Engineer: What are we starting from, and how does it sit on the target?

Analyst: The target is PBS lyase HEAT domain protein repeat-containing protein, from Cyanobacteriota, possibly one domain of a longer chain. HEAT repeats are pairs of helices that stack side by side.

Target sequence: MQAVEKASSSEELVKAVWALSRSQSEAAIPMLIKVLGFNNPGAAIAAVEGLVQLGDVAVPTLIRDLDGYDYGARAWAIRALSRIANPEALEILLDAATSDFSLSVRRGAAKGLGELRWDVLPSDARETAQRKVLETLKTVATDEEWIVRYAAIVGLESLAKQVFTAEIQDYLKQRQEAELDLTARSRTELALQKLK

The binder is a nanobody, and both chains are numbered sequentially as shown.

Starting nanobody: QVQLVESGGGLVQAGGSLRLSCAASGRTFSRLNMAWFRQAPGKEREFVAAVSRRGLTFYADSVKGRFTISRDNAKNTVFLQMNSLKPEDTAVYYCAASRFLLDLFYRSSDVYWGQGTQVTVSS

Predicted starting complex, target first:
Amino acid sequence: MQAVEKASSSEELVKAVWALSRSQSEAAIPMLIKVLGFNNPGAAIAAVEGLVQLGDVAVPTLIRDLDGYDYGARAWAIRALSRIANPEALEILLDAATSDFSLSVRRGAAKGLGELRWDVLPSDARETAQRKVLETLKTVATDEEWIVRYAAIVGLESLAKQVFTAEIQDYLKQRQEAELDLTARSRTELALQKLK
Amino acid sequence: QVQLVESGGGLVQAGGSLRLSCAASGRTFSRLNMAWFRQAPGKEREFVAAVSRRGLTFYADSVKGRFTISRDNAKNTVFLQMNSLKPEDTAVYYCAASRFLLDLFYRSSDVYWGQGTQVTVSS
């Protein structure tokens, strides 16, 4: 943590944050989150990687301060939550996938929704949450940006490997026919092949 | 730092209805996930229903289709509408709150609890 505080250049900062992230210390979580607001993408990438490696233990702190982050820090925090895929972030990811200004955030959230770890939720809550994810991913699959639609298809495939397989297969067939972007359409075809 | 006060309990015949209310005071209600639990004599406290801070609802299988949870953020209140009541619904009903939905489901030590309201369903 001292190396991050004492860094005098962007390159020194990035190196210090990577060292902090690789320590895998829970005590580093407040500093890794603070780095997300430094307006240094290289440092933010390193901080996100450290938070993702720490996993579930970072989630309460990421969520607790979410409304207090500036937009840049909030966007990086959402990317970390997307990769950790803890269901505590469900509503944050649902909102980010449909509504965030950043393509990168919408993409990450759509994939994260598909990768949510359902065994963390009690069985009584799983189907309700999974239905909401399915509904949201269908919305994101019609995003105006093809790369976000592509991410929604990846998310739908991941969900279908766990639940709603036939229903998602039927939706993907319809989506394939409606999709005008060749890359996104090919990804839909691949998803259908993988679900066989 | 959050206080929860339940009301609306009472005695009702099987097939009847009751509406429970839980008034919250203290920190920002809109940041809290809310739930109802119940405890019958000699049994452990069990989950009934939850509503997330953004309105997503969850129900125990035993009450699904009969009970409806809702929240009114303007009044800092959560409700449980209980229809088609059965004798096995007889319990003390507790309101619960947490910033974290998983803490509610797993009844962690950080959950805020009300004092409970008695619901008795007679045959």

Everything here is computed, not measured: models generated the complexes, and the binding effects are predictions scored from them. In the starting model, CDR3 does much of the work. The binder's F100 lies against the target's P60, I63 and E88, its F105 covers L121, P122 and A125, and L101 and L102 both make backbone hydrogen bonds to E88. The side chains of R99 and Y106 bond to the backbone of R64 and V120. In CDR2, S52 hydrogen-bonds to E91, R54 rests on E91, and F58 touches A125 and T128. One awkward spot is framework D61, close to the target's D124, which has the same charge.

Engineer: The first mutant has one CDR2 swap, S52G. What happens when that side chain goes?

Analyst: It comes out ahead in the prediction and becomes the current lead. The S52 hydrogen bond to E91 disappears, but the backbones of R53 and R54 now bond to E91, and R54 also reaches I92. R99 loses its bond to R64, and F105 loses L121. Perhaps glycine, with no side chain, lets the loop settle closer to E91.

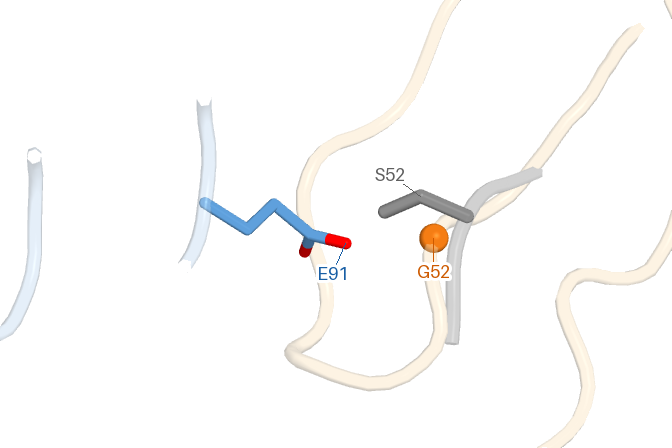
Close-up of S52G, with the old side chain in gray, the new one in orange and the target's E91 in blue. Each close-up shows one of several predicted models, with close polar atoms joined by dashes; the discussion ignores those that don't recur across predictions.

Engineer: Next come R53H and R54L in CDR2, with F100Y in CDR3. How does that trio do?

Analyst: The trio is predicted to be helpful, so all three swaps are carried forward. H53 keeps the backbone bond to E91. L54 keeps its own backbone bond there but gives up R54's salt bridge with D95 and its contact with I92. Y100 holds the old contacts with P60, I63 and E88, and its side chain adds a hydrogen bond to the backbone of P60. That extra bond is a plausible contributor, since tyrosine adds a hydroxyl to phenylalanine's ring, but the swaps aren't separated.

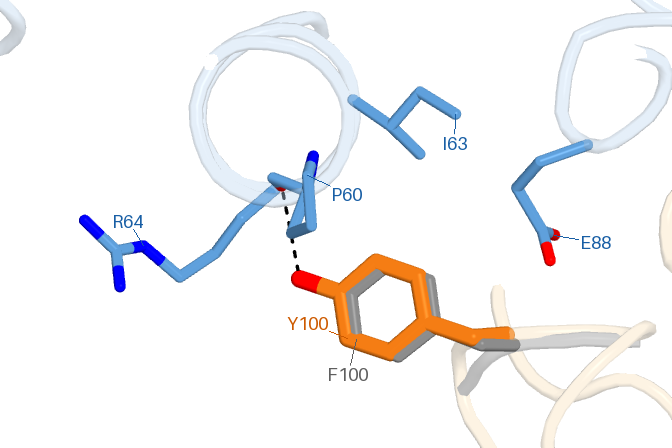
Close-up of F100Y, with the target's P60, I63, R64 and E88.

Engineer: Now three CDR3 swaps on the current lead: Y100H, L102A and F105I. Does the loop tolerate them?

Analyst: This mutant falls far behind in the prediction, and the lead stays put. The model no longer places the binder reliably, so there are no new contacts to read. At stake were Y100's contacts around P60, L102's with E88, V120 and L121, and F105's with P122 and A125. All three side chains shrink, which may leave too little greasy surface, though no single swap can be blamed.

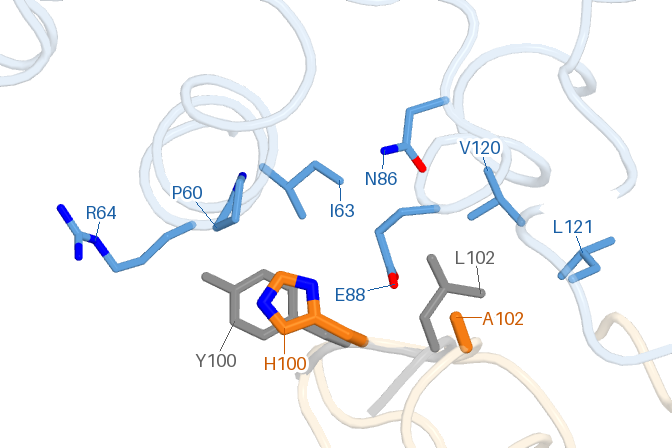
Close-up of Y100H and L102A, laid onto the earlier design's pose, with the target's P60, I63, R64, N86, E88, V120 and L121.

Engineer: What about the edge of the interface: T57A and Y59D in CDR2, plus S108G late in CDR3?

Analyst: That combination comes out ahead, and the current lead now includes it. The contacts don't really explain why. Residue 57 only grazes T128 before and after, residue 59 only grazes D124, and residue 108 has no steady contact either way. Elsewhere L54 gains D95, while L102 loses L121. An acid at 59 near the acidic D124 isn't an obvious benefit, so the reason stays open.

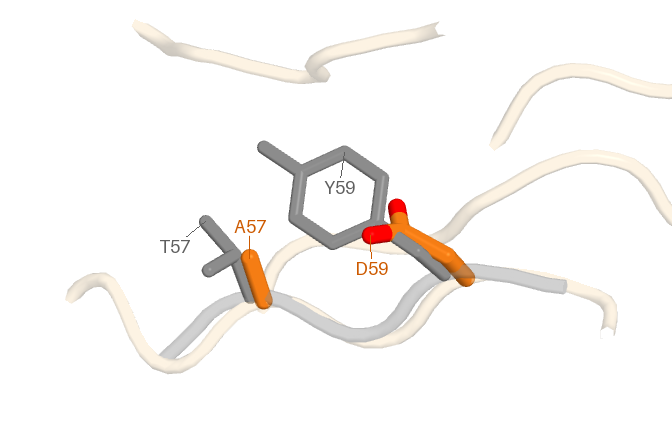
Close-up of T57A and Y59D, with no target residue close enough to be drawn.

Engineer: Residue 52 is glycine now. What if it becomes large and aromatic, with G52Y alone?

Analyst: It is predicted to be strongly harmful, and the lead is unchanged. Y52 does make contacts of its own: a side-chain bond to the backbone of P87, and packing against L90 and E91. R99 also regains its bond to R64. But H53 loses its backbone bond to E91, L54 loses D95, and F105 loses L121. The likely reason is bulk, with the ring pushing neighboring contacts out of place.

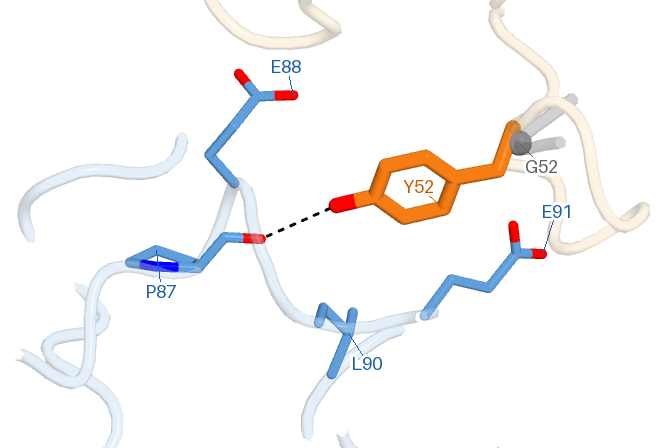
Close-up of G52Y, with the target's P87, E88, L90 and E91.

Engineer: Then D59S in CDR2, with R99I and F105V in CDR3?

Analyst: Far behind, so none of them is kept. S59 still only grazes D124, and I99 still lies against R64. The visible change is at 105, where phenylalanine covered L121, P122 and A125 and valine reaches only P122. Lost hydrophobic area is a reasonable suspect, but R99I also removes a positive charge, and the three swaps came together.

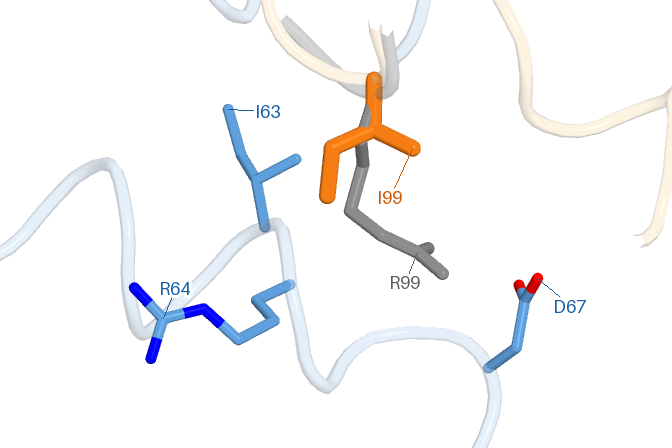
Close-up of R99I, with the target's I63, R64 and D67.

Engineer: How about Y100R, F105L and Y106P, all in CDR3?

Analyst: The prediction puts this mutant far behind, and the lead stands. The binder also lands in a different pose. R100 now touches the target's S99 instead of P60, I63 and E88. L105 moves to L66 and D67, with a backbone bond to R74, and P106 makes only slight contact near D67, Y69 and R74. Losing two aromatic rings and Y106's side-chain bond to V120 may have loosened the original placement.

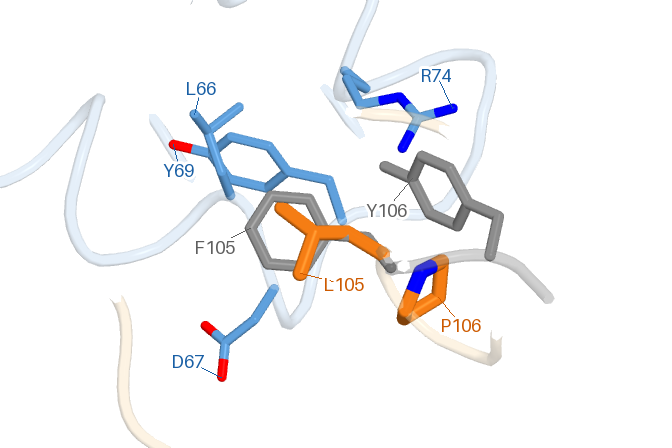
Close-up of F105L and Y106P, with the old binder laid onto the new pose and the target's L66, D67, Y69 and R74.

Engineer: Suppose L54I, L101I and F105N are combined. Two of those are gentle changes.

Analyst: Together they are predicted to be very harmful, and the lead is kept. I54 keeps its backbone bond and contact with E91 but loses D95. I101 keeps its backbone bond to E88 and adds side-chain contact there. N105 holds only P122, having lost L121 and A125. Putting a small polar group where a greasy ring sat is the likeliest problem, though the mutant doesn't isolate it.

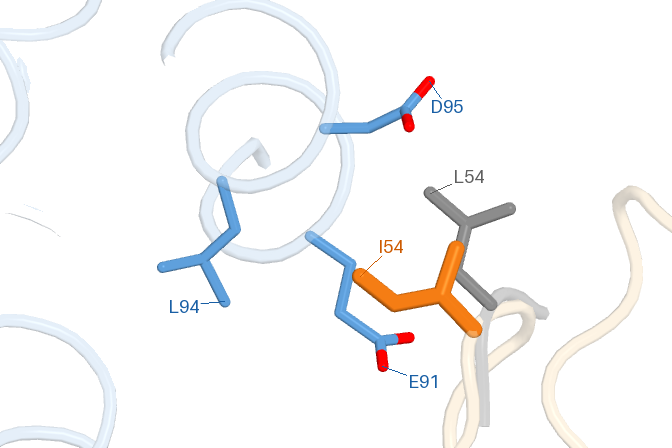
Close-up of L54I, with the target's E91, L94 and D95.

Engineer: Here's a single swap: L102F, in the middle of CDR3. Does a bigger side chain fill more space?

Analyst: It does, yet the mutant comes out behind, so L102 remains. F102 keeps the backbone bond to E88 and contact with E88 and V120, and adds P87 and L121. The contacts alone would suggest a gain, so they don't explain the result. The ring may simply be too bulky for this spot.

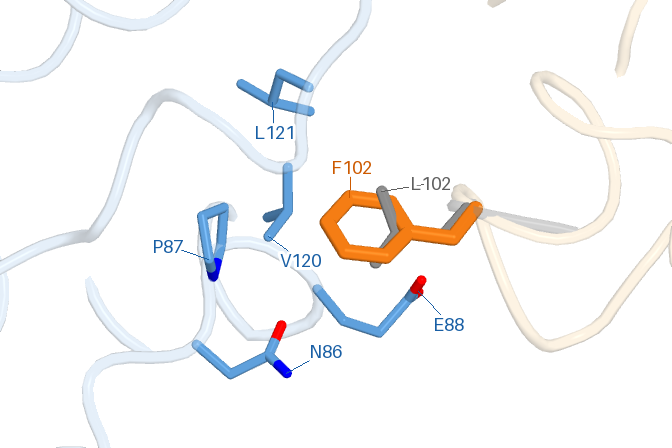
Close-up of L102F, with the target's N86, P87, E88, V120 and L121.

Engineer: And G52S with L56Y in CDR2, plus L101V in CDR3?

Analyst: Far behind again, with no change to the lead. The model finds no dependable placement, so the new contacts can't be read. In the lead, L56 lies against L90, E91 and K132 and makes a backbone bond to E91, while L101 has its backbone bond to E88. Which swap does the damage is unknown.

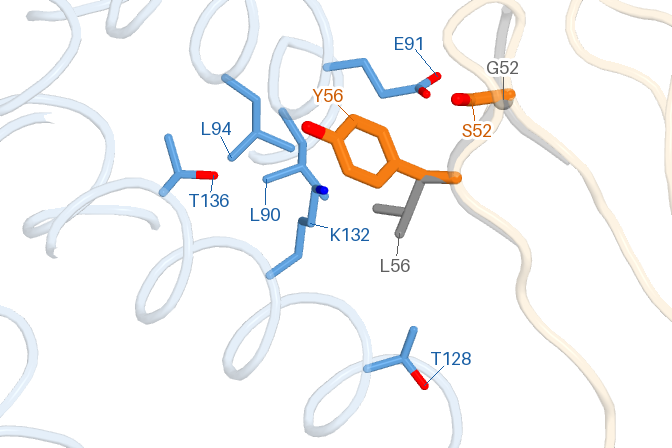
Close-up of L56Y and G52S, laid onto the earlier design's pose, with the target's L90, E91, L94, T128, K132 and T136.

Engineer: Let's try aromatics: R31Y in CDR1, L54F in CDR2 and Y100F in CDR3.

Analyst: This one comes out behind, though not drastically, and the lead holds. R31 had a salt bridge with D67; Y31 rests on L66 and I92 instead, while S30 picks up a hydrogen bond to D67. F54 keeps all of L54's contacts. F100 keeps its packing but loses the bond to P60, and R99 regains its bond to R64. The lost charge pairing and the missing hydroxyl are both candidates.

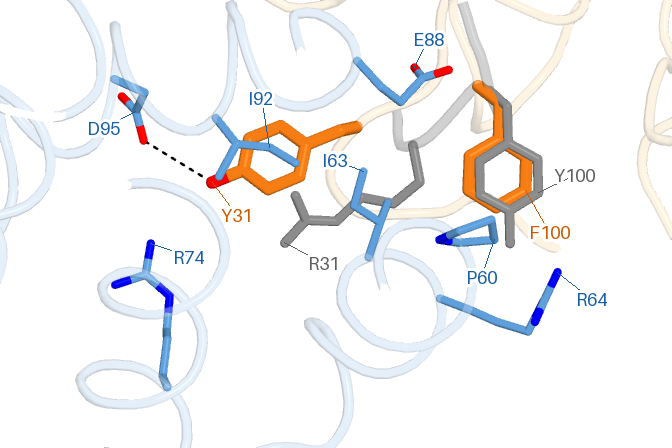
Close-up of Y100F and R31Y, with the target's P60, I63, R64, R74, E88, I92 and D95.

Engineer: What if G52S and H53R restore the starting residues in CDR2, alongside Y100F?

Analyst: The mutant is predicted to be far worse than the lead, which stays. S52 recovers its hydrogen bond to E91, but R53 only brushes E91 and I92, losing H53's backbone bond. G55 loses its backbone bond to E91 too, and L54 loses D95. L56 trades L90 for T128. F100 adds R64 but gives up the bond to P60. One regained side-chain bond seems poor payment for two lost backbone bonds.

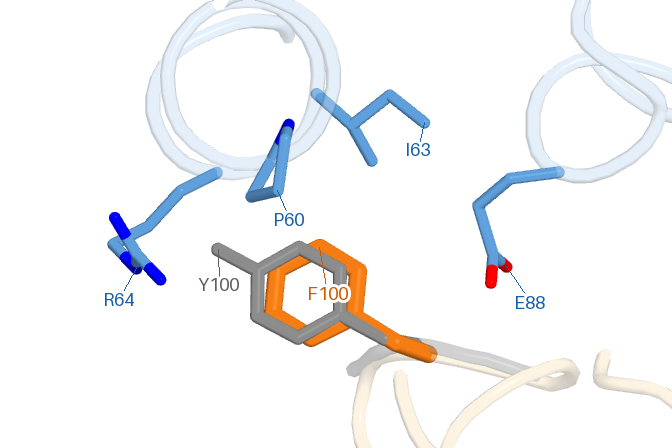
Close-up of Y100F, with the target's P60, I63, R64 and E88.

Engineer: Next, R31L, L56H and Y106K, one in each CDR?

Analyst: Behind, so the lead is unchanged. L31 has no steady contact, so the salt bridge with D67 is gone. H56 keeps its backbone bond to E91 and gains L94 and a bond to D95, but loses L90 and K132. K106 still touches P122 without bonding to V120, and Y100 loses its bond to P60. Leucine can't replace arginine's charge, which may be part of the cost.

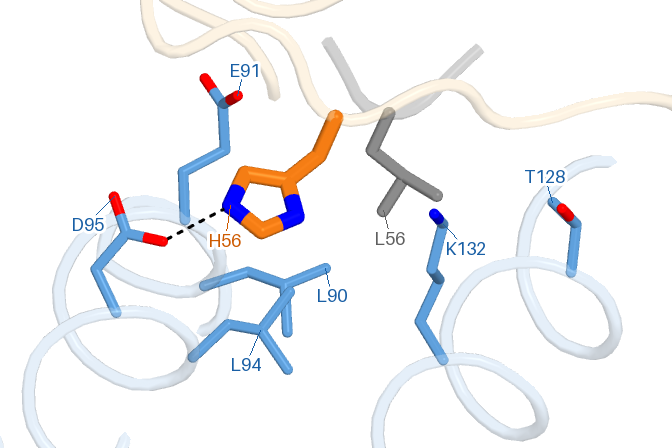
Close-up of L56H, with the target's L90, E91, L94, D95, T128 and K132.

Engineer: N33R, alone in CDR1: does an added positive charge help beside E88 and E91?

Analyst: It is predicted to be harmless, about level with the lead, and isn't carried forward. N33 makes only slight contact with E88 and E91; R33 does much the same with I63, E88 and I92. H53 gains a hydrogen bond to E91. The arginine forms no salt bridge in the model, which fits the flat result.

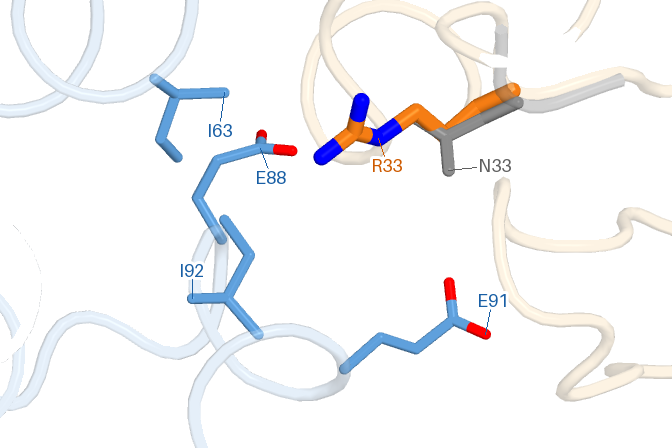
Close-up of N33R, with the target's I63, E88, E91 and I92.

Engineer: R31K keeps the charge. How does it fare with G52N and L56N?

Analyst: Far behind, and the lead remains. No trustworthy placement emerges, so whether K31 still pairs with D67 can't be said. Asparagine at 56 replaces a greasy side chain that covered L90, E91 and K132, a plausible weakness, but the swaps can't be told apart.

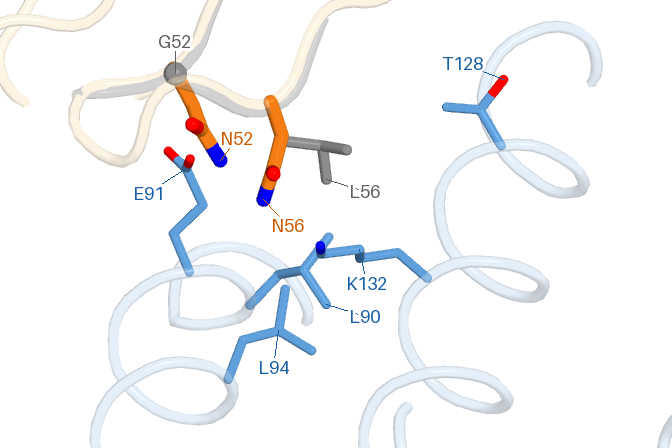
Close-up of L56N and G52N, laid onto the earlier design's pose, with the target's L90, E91, L94, T128 and K132.

Engineer: And L54P, Y100F and F105D?

Analyst: Also far behind, so nothing is carried forward. Again the model gives no reliable placement. F105D puts a charge where a ring covered L121, P122 and A125, and proline can't offer the backbone hydrogen that leucine has. Either could hurt, but neither is isolated.

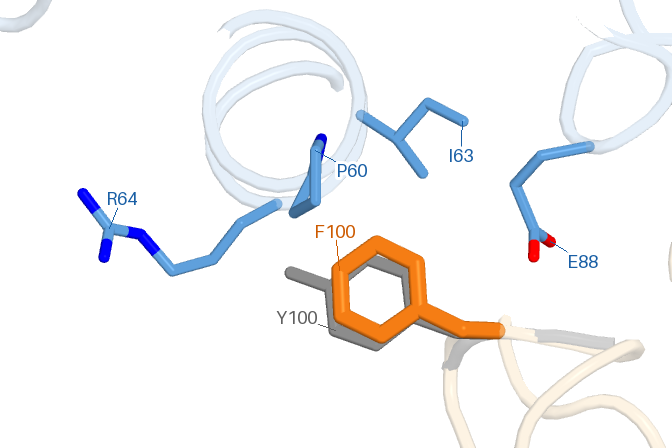
Close-up of Y100F, laid onto the earlier design's pose, with the target's P60, I63, R64 and E88.

Engineer: So where does that leave us?

Analyst: The best design is the mutant from the fourth trial, carrying S52G, R53H, R54L, T57A, Y59D, F100Y and S108G. It is predicted to be far better than the start.

Final nanobody: QVQLVESGGGLVQAGGSLRLSCAASGRTFSRLNMAWFRQAPGKEREFVAAVGHLGLAFDADSVKGRFTISRDNAKNTVFLQMNSLKPEDTAVYYCAASRYLLDLFYRGSDVYWGQGTQVTVSS

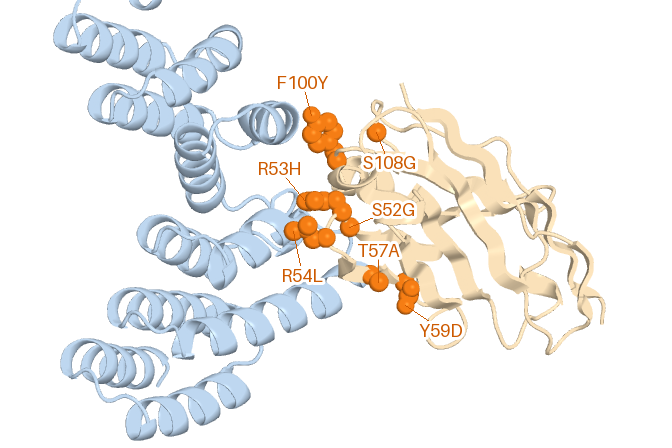
The whole final complex, with the target in pale blue, the binder in pale orange and the side chains that differ from the start as orange spheres.

Engineer: What does this target want from a binder?

Analyst: The predictions favor a compact CDR2 loop beside E91. Glycine at 52 is the best supported choice: S52G helps alone and G52Y hurts alone. H53, L54, G55 and L56 then line up backbone bonds to E91, and L56 adds greasy cover over L90. Replacements at 54 and 56 appear only in losing combinations, so leucine is favored there without proof.

In CDR3, leucine at 102 beats phenylalanine in a direct test. An aromatic at 100 suits P60 and I63, with tyrosine favored for its extra bond. Phenylalanine at 105 suits L121, P122 and A125; every mutant with a smaller, polar or charged residue there falls far behind, always with other swaps present. Keeping Y106 for V120 and R31 for D67 also looks sensible, with the same doubt.

Avoid bulk at 52 and 102, and be wary of polar or charged groups at 105. Position 33 looks tolerant. The gain from T57A, Y59D and S108G is worth keeping, but it teaches no clear contact rule. D61 beside D124 remains an untested like-charge clash. Whether any of these nanobodies really binds is still unknown.